# Fifteen Helix Problems on a Cofilin Surface

The binder covers a patch on cofilin, here from a Tremellales fungus, made of helix surface and one short loop. Much of it is greasy, with several lysines around it and a proline and a glycine in the loop. Cofilin is known for binding and remodeling actin filaments. The binder is a small protein of 68 residues whose two helices lie against this patch. All structures and outcomes here are computed, not measured: each verdict on binding is a prediction drawn from a score of a modeled interface.

Target sequence: MPNLLPSHHHDAVLPPRPCLTTSRPDSAPPSYISPTPSISYRPSHTLPGVTQQTSECLEKFQELKTGKKLTYVIYGLSDDKKSIVVLKTSEEKDYDKFVGELPEKDCRWAVYDFEYTLPGGEGIRNKLAFIMWSPDDASVKSKMIFASSKDALRRRFDGIHIELQATDFSEVTKDAIMEKAMRR

Starting binder sequence, the first template: MIIITREDIEILFEIFIEMMDRYEENGGGKNNPEIEKLFKKMYKIFMIFLEEFKRQEKRRKLRKLLLQ

Co-folded model of the target and the binder:
């Protein structure tokens, strides 16, 4: 389908107040709106950033993890930068084509089902990789938001065995992800 | 030793984002290379604080585990 999917998501739900209010549970608006901070639930492990994400984010991750059809999912920020969204899913198995979809001037997260052959011919292995693409030419604001928002997305993705952070294309090559796959 | 708290990271993030938003609303940020260069330095500073906070959190969790 067209990459314009407004009919499946969000038509019944306007975005609530930005997820940044949840990243600051003590409610930091200019006016005092939390009457009793000691009663308010405040997750002690929440970092700033975008914490709101569409239901599709976890759904596509689970589809990739269990379904044997998807090879990768690419995530990014919504146009208003208040939600994490799925930007693309793909069954393409050529890792270099995946790398070619990473923009030079914007940030992405991705989950990639990386397939490789063990040294010594012990067979083929698959490991799920979480990739953070944060290129030097992306805006500072975007890079800060992506770095701070990573944990909100990543903590929901069970079964990740490779974590790869890249700031240029040399850090996201097939050799780079293979090196991470071989380290413990 | 300088202790970096979660609130330090939250405040730094808010200040940097608000400052960049305000500068962009006033028509400045994308067309002034000296300000863009400063913003890149601010990003590096933020990442240093964030990574040190995470390192300190990891050390606190390890110390707590070893006491059990």
């Amino acid at each position: 389908m067209p990459n314009l999917l407004p009919s499946h998501h969000h038509d019944a739900v306007l975005p609530p107040r930005p997820c940044l209010t949840t990243s600051r549970p003590d409610s930091a608006p200019p006016s005092y709106i939390s009457p009793t901070p000691s009663i308010s639930y405040r997750p002690s492990h929440t970092l700033p950033g975008v914490t709101q994400q569409t239901s599709e984010c976890l759904e596509k991750f689970q589809e990739l993890k269990t379904g044997k059809k998807l090879t990768y999912v690419i995530y990014g920020l919504s146009d208003d930068k208040k939600s994490i969204v799925v930007l693309k899913t793909s069954e393409e198995k050529d890792y270099d084509k995946f790398v070619g979809e990473l923009p030079e001037k914007d940030c992405r997260w991705a989950v990639y089902d990386f397939e490789y052959t063990l040294p010594g011919g012990e067979g083929i292995r698959n490991k799920l990789a979480f990739i953070m693409w944060s290129p030097d030419d992306a805006s500072v604001k975007s890079k800060m938001i992506f770095a701070s928002s990573k944990d909100a997305l990543r903590r929901r993705f069970d079964g990740i065995h490779i974590e790869l952070q890249a700031t240029d294309f040399s850090e996201v090559t097939k050799d780079a992800i293979m090196e991470k796959a071989m380290r413990r | 030793m300088i202790i970096i708290t979660r609130e330090d990271i939250e405040i730094l993030f808010e200040i940097f984002i608000e400052m960049m938003d305000r500068y962009e609303e006033n028509g400045g940020g994308k067309n002034n290379p000296e300000i863009e260069k400063l913003f890149k330095k601010m990003y590096k500073i933020f990442m240093i604080f964030l990574e040190e906070f995470k390192r300190q959190e990891k050390r606190r969790k390890l110390r707590k585990l070893l006491l059990q």

On the target, the helical part of the patch runs from Val140 to Asp151, and the loop part is Pro48 and Gly49. On the binder, helix 1 brings Phe13, Phe16, Ile17 and Met20 to this surface, and helix 2 brings Phe39, Tyr43, Phe46 and Met47. Each variant below is judged against the template of the moment.

## 1. Positions 10, 13, 17 and 27

Would you be able to tell whether aspartate in place of Glu10, leucine in place of Phe13, threonine in place of Ile17 and histidine in place of Gly27 damage the interface with cofilin?

No, they likely benefit binding as a set, and the variant becomes the template. Glu10 rests on the target's Pro48, while Asp10 hydrogen-bonds to the backbone of Gly49. Phe13 touches Pro48, Met144, Ile145 and Ser148; Leu13 keeps only Met144 and Ile145. Thr17 keeps Lys141 but gives up Met144. His27 meets nothing. The pose shifts, bringing the binder's Met20 to Met144 and Phe46 to Ser148. Perhaps the smaller side chains let the helices settle differently, but the edits cannot be separated.

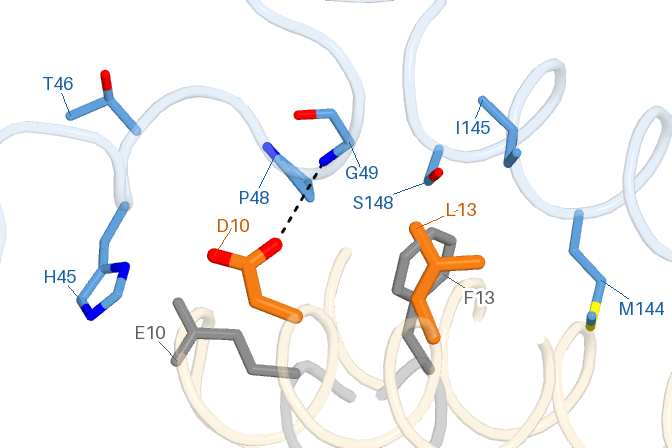
Leucine in place of Phe13 and aspartate in place of Glu10, old side chains gray and new ones orange, with target residues including Pro48, Gly49, Met144 and Ile145 in blue. Only one of the repeated predictions is pictured each time, with dashes for its possible hydrogen bonds; a bond that most other predictions lack is treated as absent in the text.

## 2. Positions 6, 20 and 32

Explain how lysine in place of Arg6, isoleucine in place of Met20 and serine in place of Asn32 change binding to cofilin.

Together they are predicted to boost it, and all three are carried forward. The contacts don't show why. Arg6 lies against the target's Leu47 and Pro48, and Lys6 has no steady contact. Met20 touches Val140 and Met144, whereas Ile20 holds only Val140. Position 32, in the binder's loop, is clear of the target before and after.

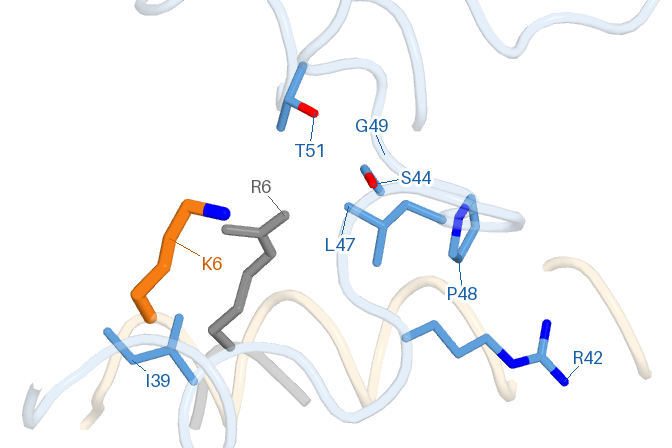
Lysine in place of Arg6, with target residues including Ser44, Leu47 and Pro48.

## 3. Positions 14, 20 and 61

With tryptophan in place of Glu14, leucine in place of Ile20 and valine in place of Lys61, how does the binder compare with the template?

It is predicted to bind worse, so the template stays. Yet the contacts look richer: Leu20 reaches Lys141 as well as Val140, Asp10 gains Leu47, and Thr17 gains Ile145. Val61 also removes a positive charge that sits near the target's Arg155. Trp14, like Glu14, finds no steady partner. Nothing in these contacts accounts for the loss.

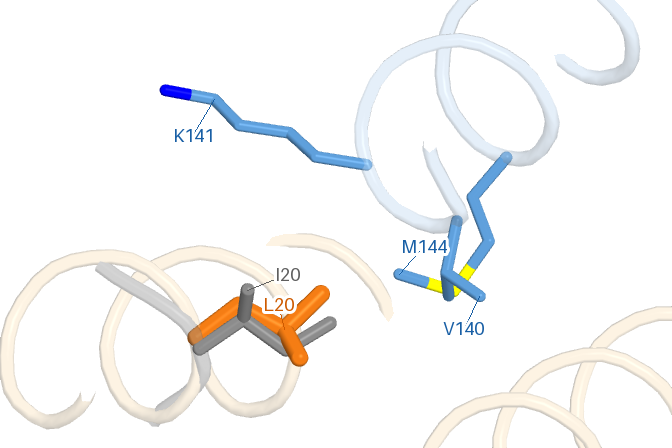
Leucine in place of Ile20, the old binder laid onto the new pose, with the target's Val140, Lys141 and Met144.

## 4. Positions 7, 40 and 46

Does the interface suffer from proline in place of Glu7, alanine in place of Lys40 and leucine in place of Phe46?

Yes, binding likely suffers, and the template is kept. Position 7 has no target contact either way, and position 40 only grazes Val140 with either residue. Phe46 covers Met144 and Ser148; Leu46 keeps just Met144, plausibly because it is smaller. Elsewhere Tyr43 loses Val140, while Asp10 gains Leu47 and Ile20 gains Met144.

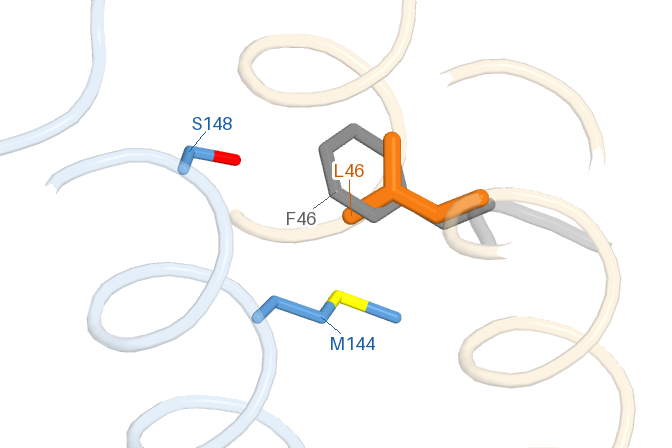
Leucine in place of Phe46, with the target's Met144 and Ser148.

## 5. Positions 44 and 67

Explain what proline in place of Lys44 and proline in place of Leu67 do to binding.

They are predicted to leave it about as it is, and the template does not change. Neither position on helix 2 touches cofilin before or after, which may be why little is lost. The shifted pose does cost Asp21 its packing against Lys141 and Tyr43 its contact with Val140. Proline is usually a poor guest inside a helix, and a binding prediction does not settle whether the fold tolerates it.

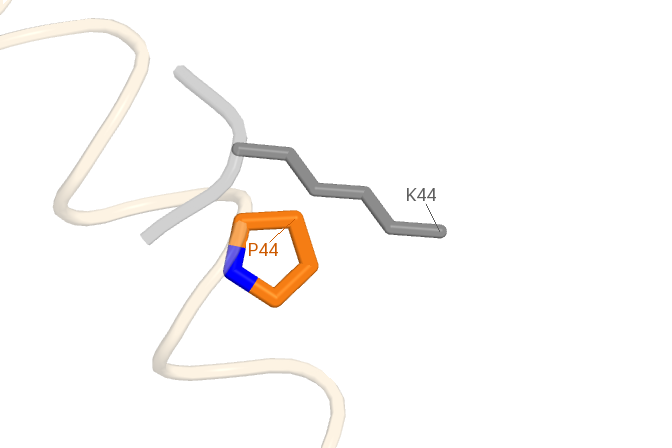
Proline in place of Lys44, with no target residue close enough to be drawn.

## 6. Positions 13, 14 and 20

Following lysine in place of Leu13, leucine in place of Glu14 and threonine in place of Ile20, how does the binder compare with the template?

It is expected to bind far worse, and the template stands. Leu13 sits on Met144 and Ile145. Lys13 keeps Ile145, loses Met144, and gains contact and a hydrogen bond with Ser148. Thr20 lets go of Val140, and Leu14 touches nothing. A likely reason is that charged and polar side chains make poor substitutes for greasy ones here.

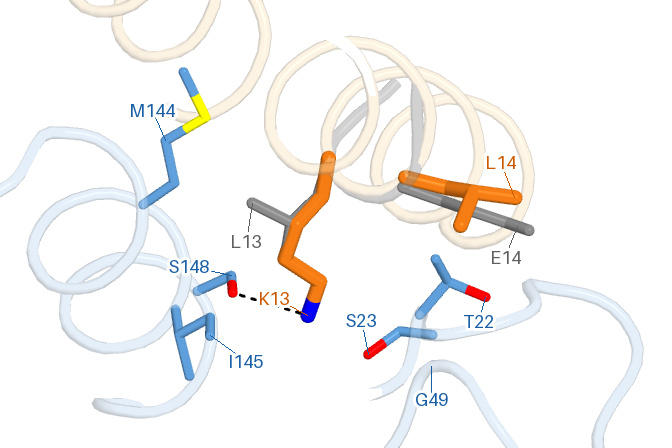
Lysine in place of Leu13 and leucine in place of Glu14, the old binder laid onto the new pose, with target residues including Met144, Ile145 and Ser148.

## 7. Positions 16, 46, 50 and 61

Is the interface damaged by tyrosine in place of Phe16, serine in place of Phe46, phenylalanine in place of Leu50 and leucine in place of Lys61?

Yes, binding likely suffers, so none of the four is kept. Tyr16 still covers Met144. Phe50 holds Ala147 and Ser148 and adds Pro48, and Leu61 removes the like charge near Arg155. Ser46, however, keeps Met144 but loses Ser148, and Leu13 lets go of Ile145 while Thr17 picks it up. The small, polar serine may simply cover less than phenylalanine does.

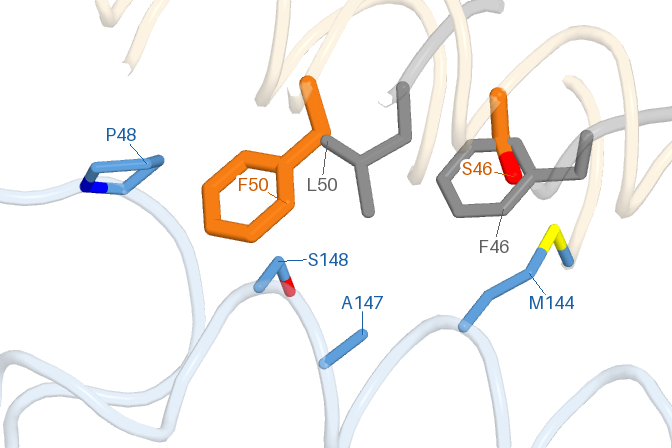
Phenylalanine in place of Leu50 and serine in place of Phe46, with the target's Pro48, Met144, Ala147 and Ser148.

## 8. Positions 7, 43, 46 and 50

Explain how glycine in place of Glu7, asparagine in place of Tyr43, tryptophan in place of Phe46 and phenylalanine in place of Leu50 change binding.

Together they are predicted to erode it badly, and the template remains. Trp46 and Phe50 touch the same target residues as their predecessors, and Gly7 touches none. The visible change is at position 43: Tyr43 spans Val140, Lys143 and Met144, while Asn43 keeps only Val140. Its smaller, more polar side chain may be part of the cause.

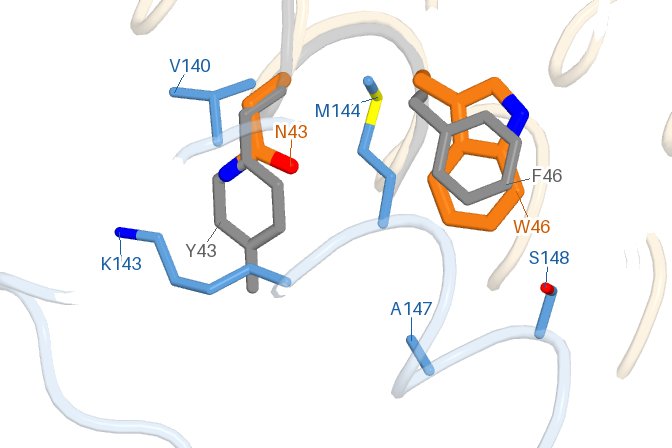
Asparagine in place of Tyr43 and tryptophan in place of Phe46, the old binder laid onto the new pose, with target residues including Val140, Lys143 and Met144.

## 9. Positions 35 and 64

With alanine in place of Ile35 and glutamate in place of Lys64, how does the binder compare with the template?

It is predicted to bind better, and this variant becomes the template. Both positions lie on helix 2, and neither has a steady target contact before or after. The pose shifts, but the contacts offer no explanation for the gain.

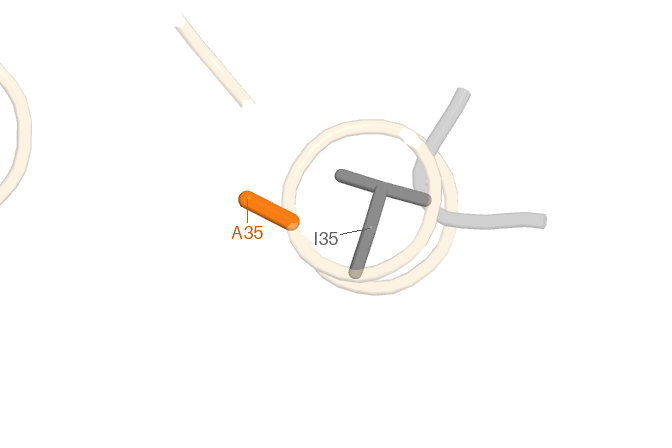
Alanine in place of Ile35, with no target residue close enough to be drawn.

## 10. Positions 14, 17, 39 and 50

Do methionine in place of Glu14, aspartate in place of Thr17, methionine in place of Phe39 and glutamate in place of Leu50 harm the interface?

Yes, binding likely suffers heavily, and the template is unchanged. Asp17 does form a salt bridge with Lys141, but Asp21 loses its packing on that same lysine. Met39 only brushes Val140, which Phe39 covers, and Met14 just grazes Thr46. Glu50 keeps Ala147 and loses Ser148, which Phe46 loses too. A charged residue against Ala147 is plausibly a poor trade for leucine.

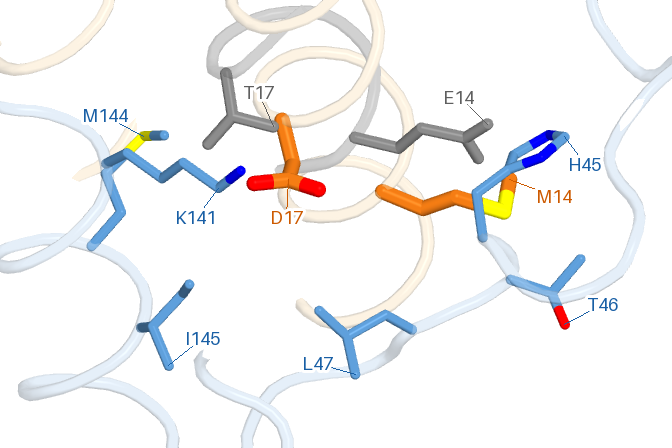
Aspartate in place of Thr17 and methionine in place of Glu14, with target residues including Thr46, Lys141 and Met144.

## 11. Positions 43 and 54

Explain how leucine in place of Tyr43 and arginine in place of Lys54 change binding.

The pair is predicted to leave it about level, so the template stays. Leu43 keeps Lys143 and Met144 but loses Val140. Lys54 only skims the target, whereas Arg54 hydrogen-bonds to the backbone of Ala147 and forms a salt bridge with Asp151, though it also sits near the like-charged Lys150. Gains and losses may roughly cancel.

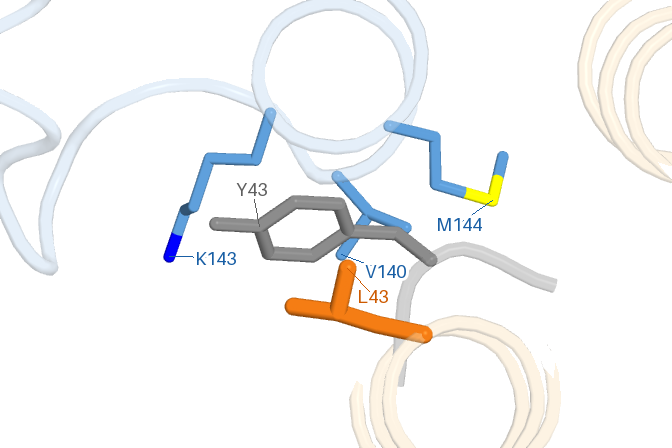
Leucine in place of Tyr43, with the target's Val140, Lys143 and Met144.

## 12. Positions 13, 20 and 46

Following methionine in place of Leu13, asparagine in place of Ile20 and tryptophan in place of Phe46, how does the binder compare with the template?

It is expected to bind far worse, and the template holds. Met13 keeps Met144 and Ile145 and adds Pro48. Trp46 keeps Met144 but swaps Ser148 for Ala147, and Leu50 loses Ser148. Lys40 gains a salt bridge with Asp137. Asn20 loses Val140, perhaps because a polar side chain suits that greasy spot poorly.

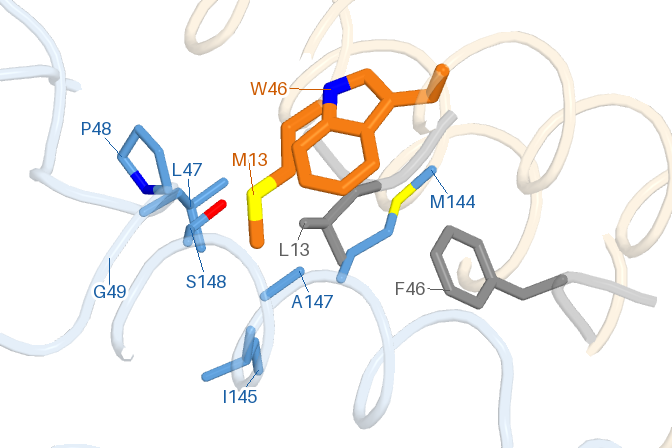
Methionine in place of Leu13 and tryptophan in place of Phe46, with target residues including Pro48, Met144, Ile145 and Ala147.

## 13. Positions 14, 43 and 50

Can aspartate in place of Glu14, lysine in place of Tyr43 and isoleucine in place of Leu50 be made without harming the interface?

Probably not: binding is predicted to weaken, and the template is retained. Asp14 touches nothing, and Ile50 holds the same Ala147 and Ser148 as Leu50. Lys43 stays on Lys143 and Met144 but drops Val140, which Ile20 loses as well. Setting a positive side chain beside the target's Lys143 may be unfavorable.

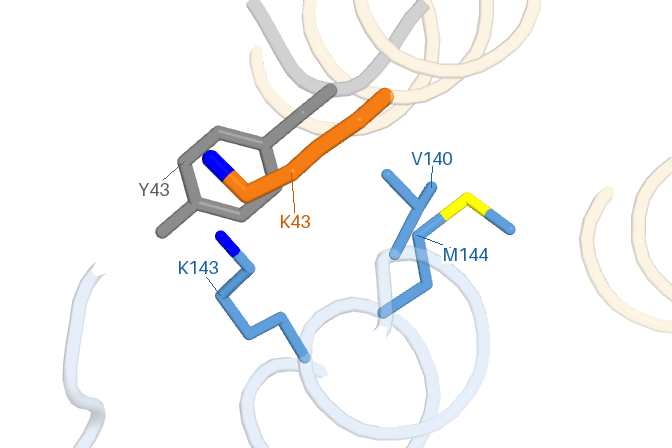
Lysine in place of Tyr43, with the target's Val140, Lys143 and Met144.

## 14. Positions 10, 13 and 50

Explain how valine in place of Asp10, glutamate in place of Leu13 and lysine in place of Leu50 change binding.

They are predicted to erode it severely, and the template stays. Val10 adds His45 and Leu47 to Pro48. Glu13 gains Pro48 and hydrogen bonds to Ser148 and the backbone of Gly49, but abandons Met144 and Ile145. Lys50 hydrogen-bonds to the backbone of Ala147 yet loses Ser148, as does Phe46. The new polar bonds may not repay the lost greasy contact.

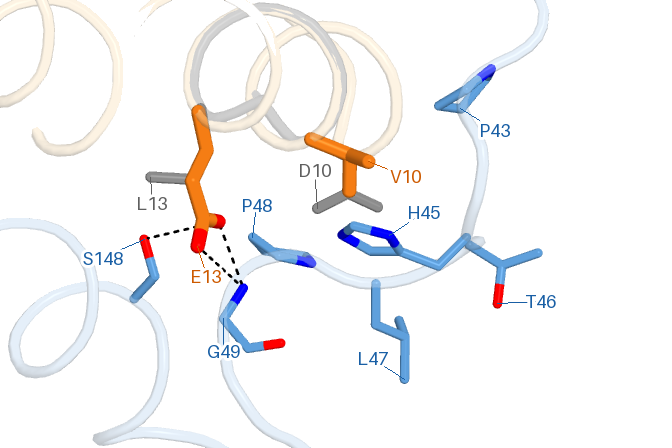
Glutamate in place of Leu13 and valine in place of Asp10, the old binder laid onto the new pose, with target residues including Leu47, Pro48, Gly49 and Ser148.

## 15. Positions 10, 11, 46 and 50

With tryptophan in place of Asp10, valine in place of Ile11, leucine in place of Phe46 and methionine in place of Leu50, how does the binder compare with the template?

It is predicted to bind worse, and the template is kept. Trp10 adds Arg42 to Pro48, and Val11 meets nothing. Leu46 and Met50 both lose Ser148, Tyr43 loses Val140, and Ile20 trades Val140 for Met144. The thinner cover over Val140 and Ser148 may contribute.

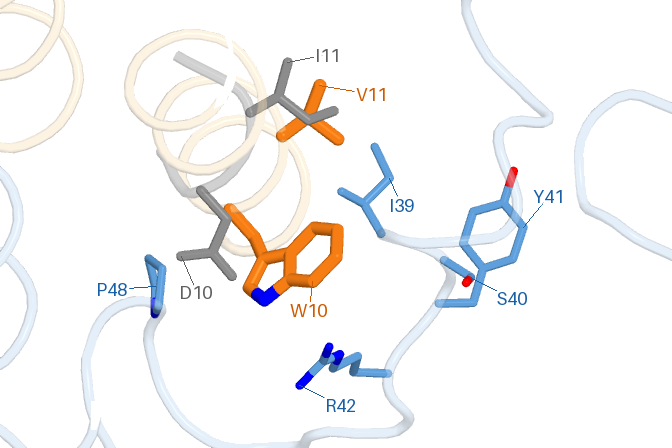
Tryptophan in place of Asp10 and valine in place of Ile11, with target residues including Arg42 and Pro48.

## What this surface wants

The best design is therefore the variant from problem 9, which also carries the edits of problems 1 and 2. It is predicted to bind far better than the starting binder, with a confidently modeled interface.

Final binder sequence: MIIITKEDIDILLEIFTEMIDRYEENHGGKNSPEAEKLFKKMYKIFMIFLEEFKRQEKRRKLRELLLQ

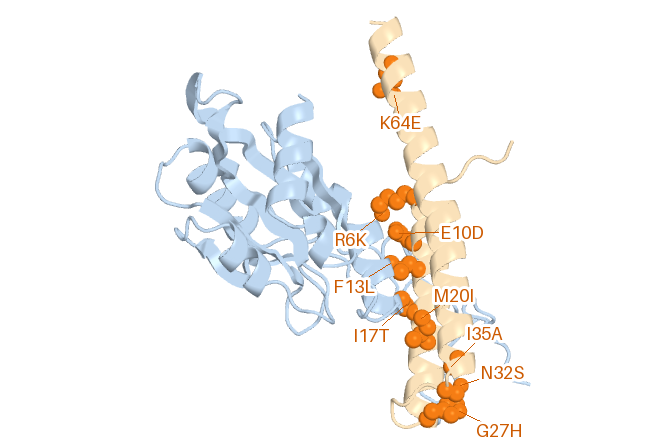
The whole final complex, target pale blue and binder pale orange, with the side chains that differ from the start as orange spheres.

The predictions favor a greasy core with charge at its edge. On helix 1, Leu13 covers the target's Met144 and Ile145, Phe16 covers Met144, and Ile20 covers Val140. On helix 2, Phe39 and Tyr43 share Val140, Tyr43 also reaches Lys143 and Met144, Phe46 spans Met144 and Ser148, and Met47 and Leu50 close over Ala147. At the edge, Asp21 pairs with Lys141, Thr17 rests on that lysine, and Asp10 sits by Pro48.

They advise against charge at positions 13 and 50 and against polar residues at 20: every variant with one fares far worse, even where new hydrogen bonds form. Phe46 and Leu50 are best left alone, since every set that replaces either does worse, including sets with greasy replacements. Tyr43 seems more forgiving, as leucine there, alongside Arg54, costs little. Because edits came in groups, these are leanings, not proofs. Contacts alone are also an incomplete guide: two of the improved variants gain without any contact that explains it.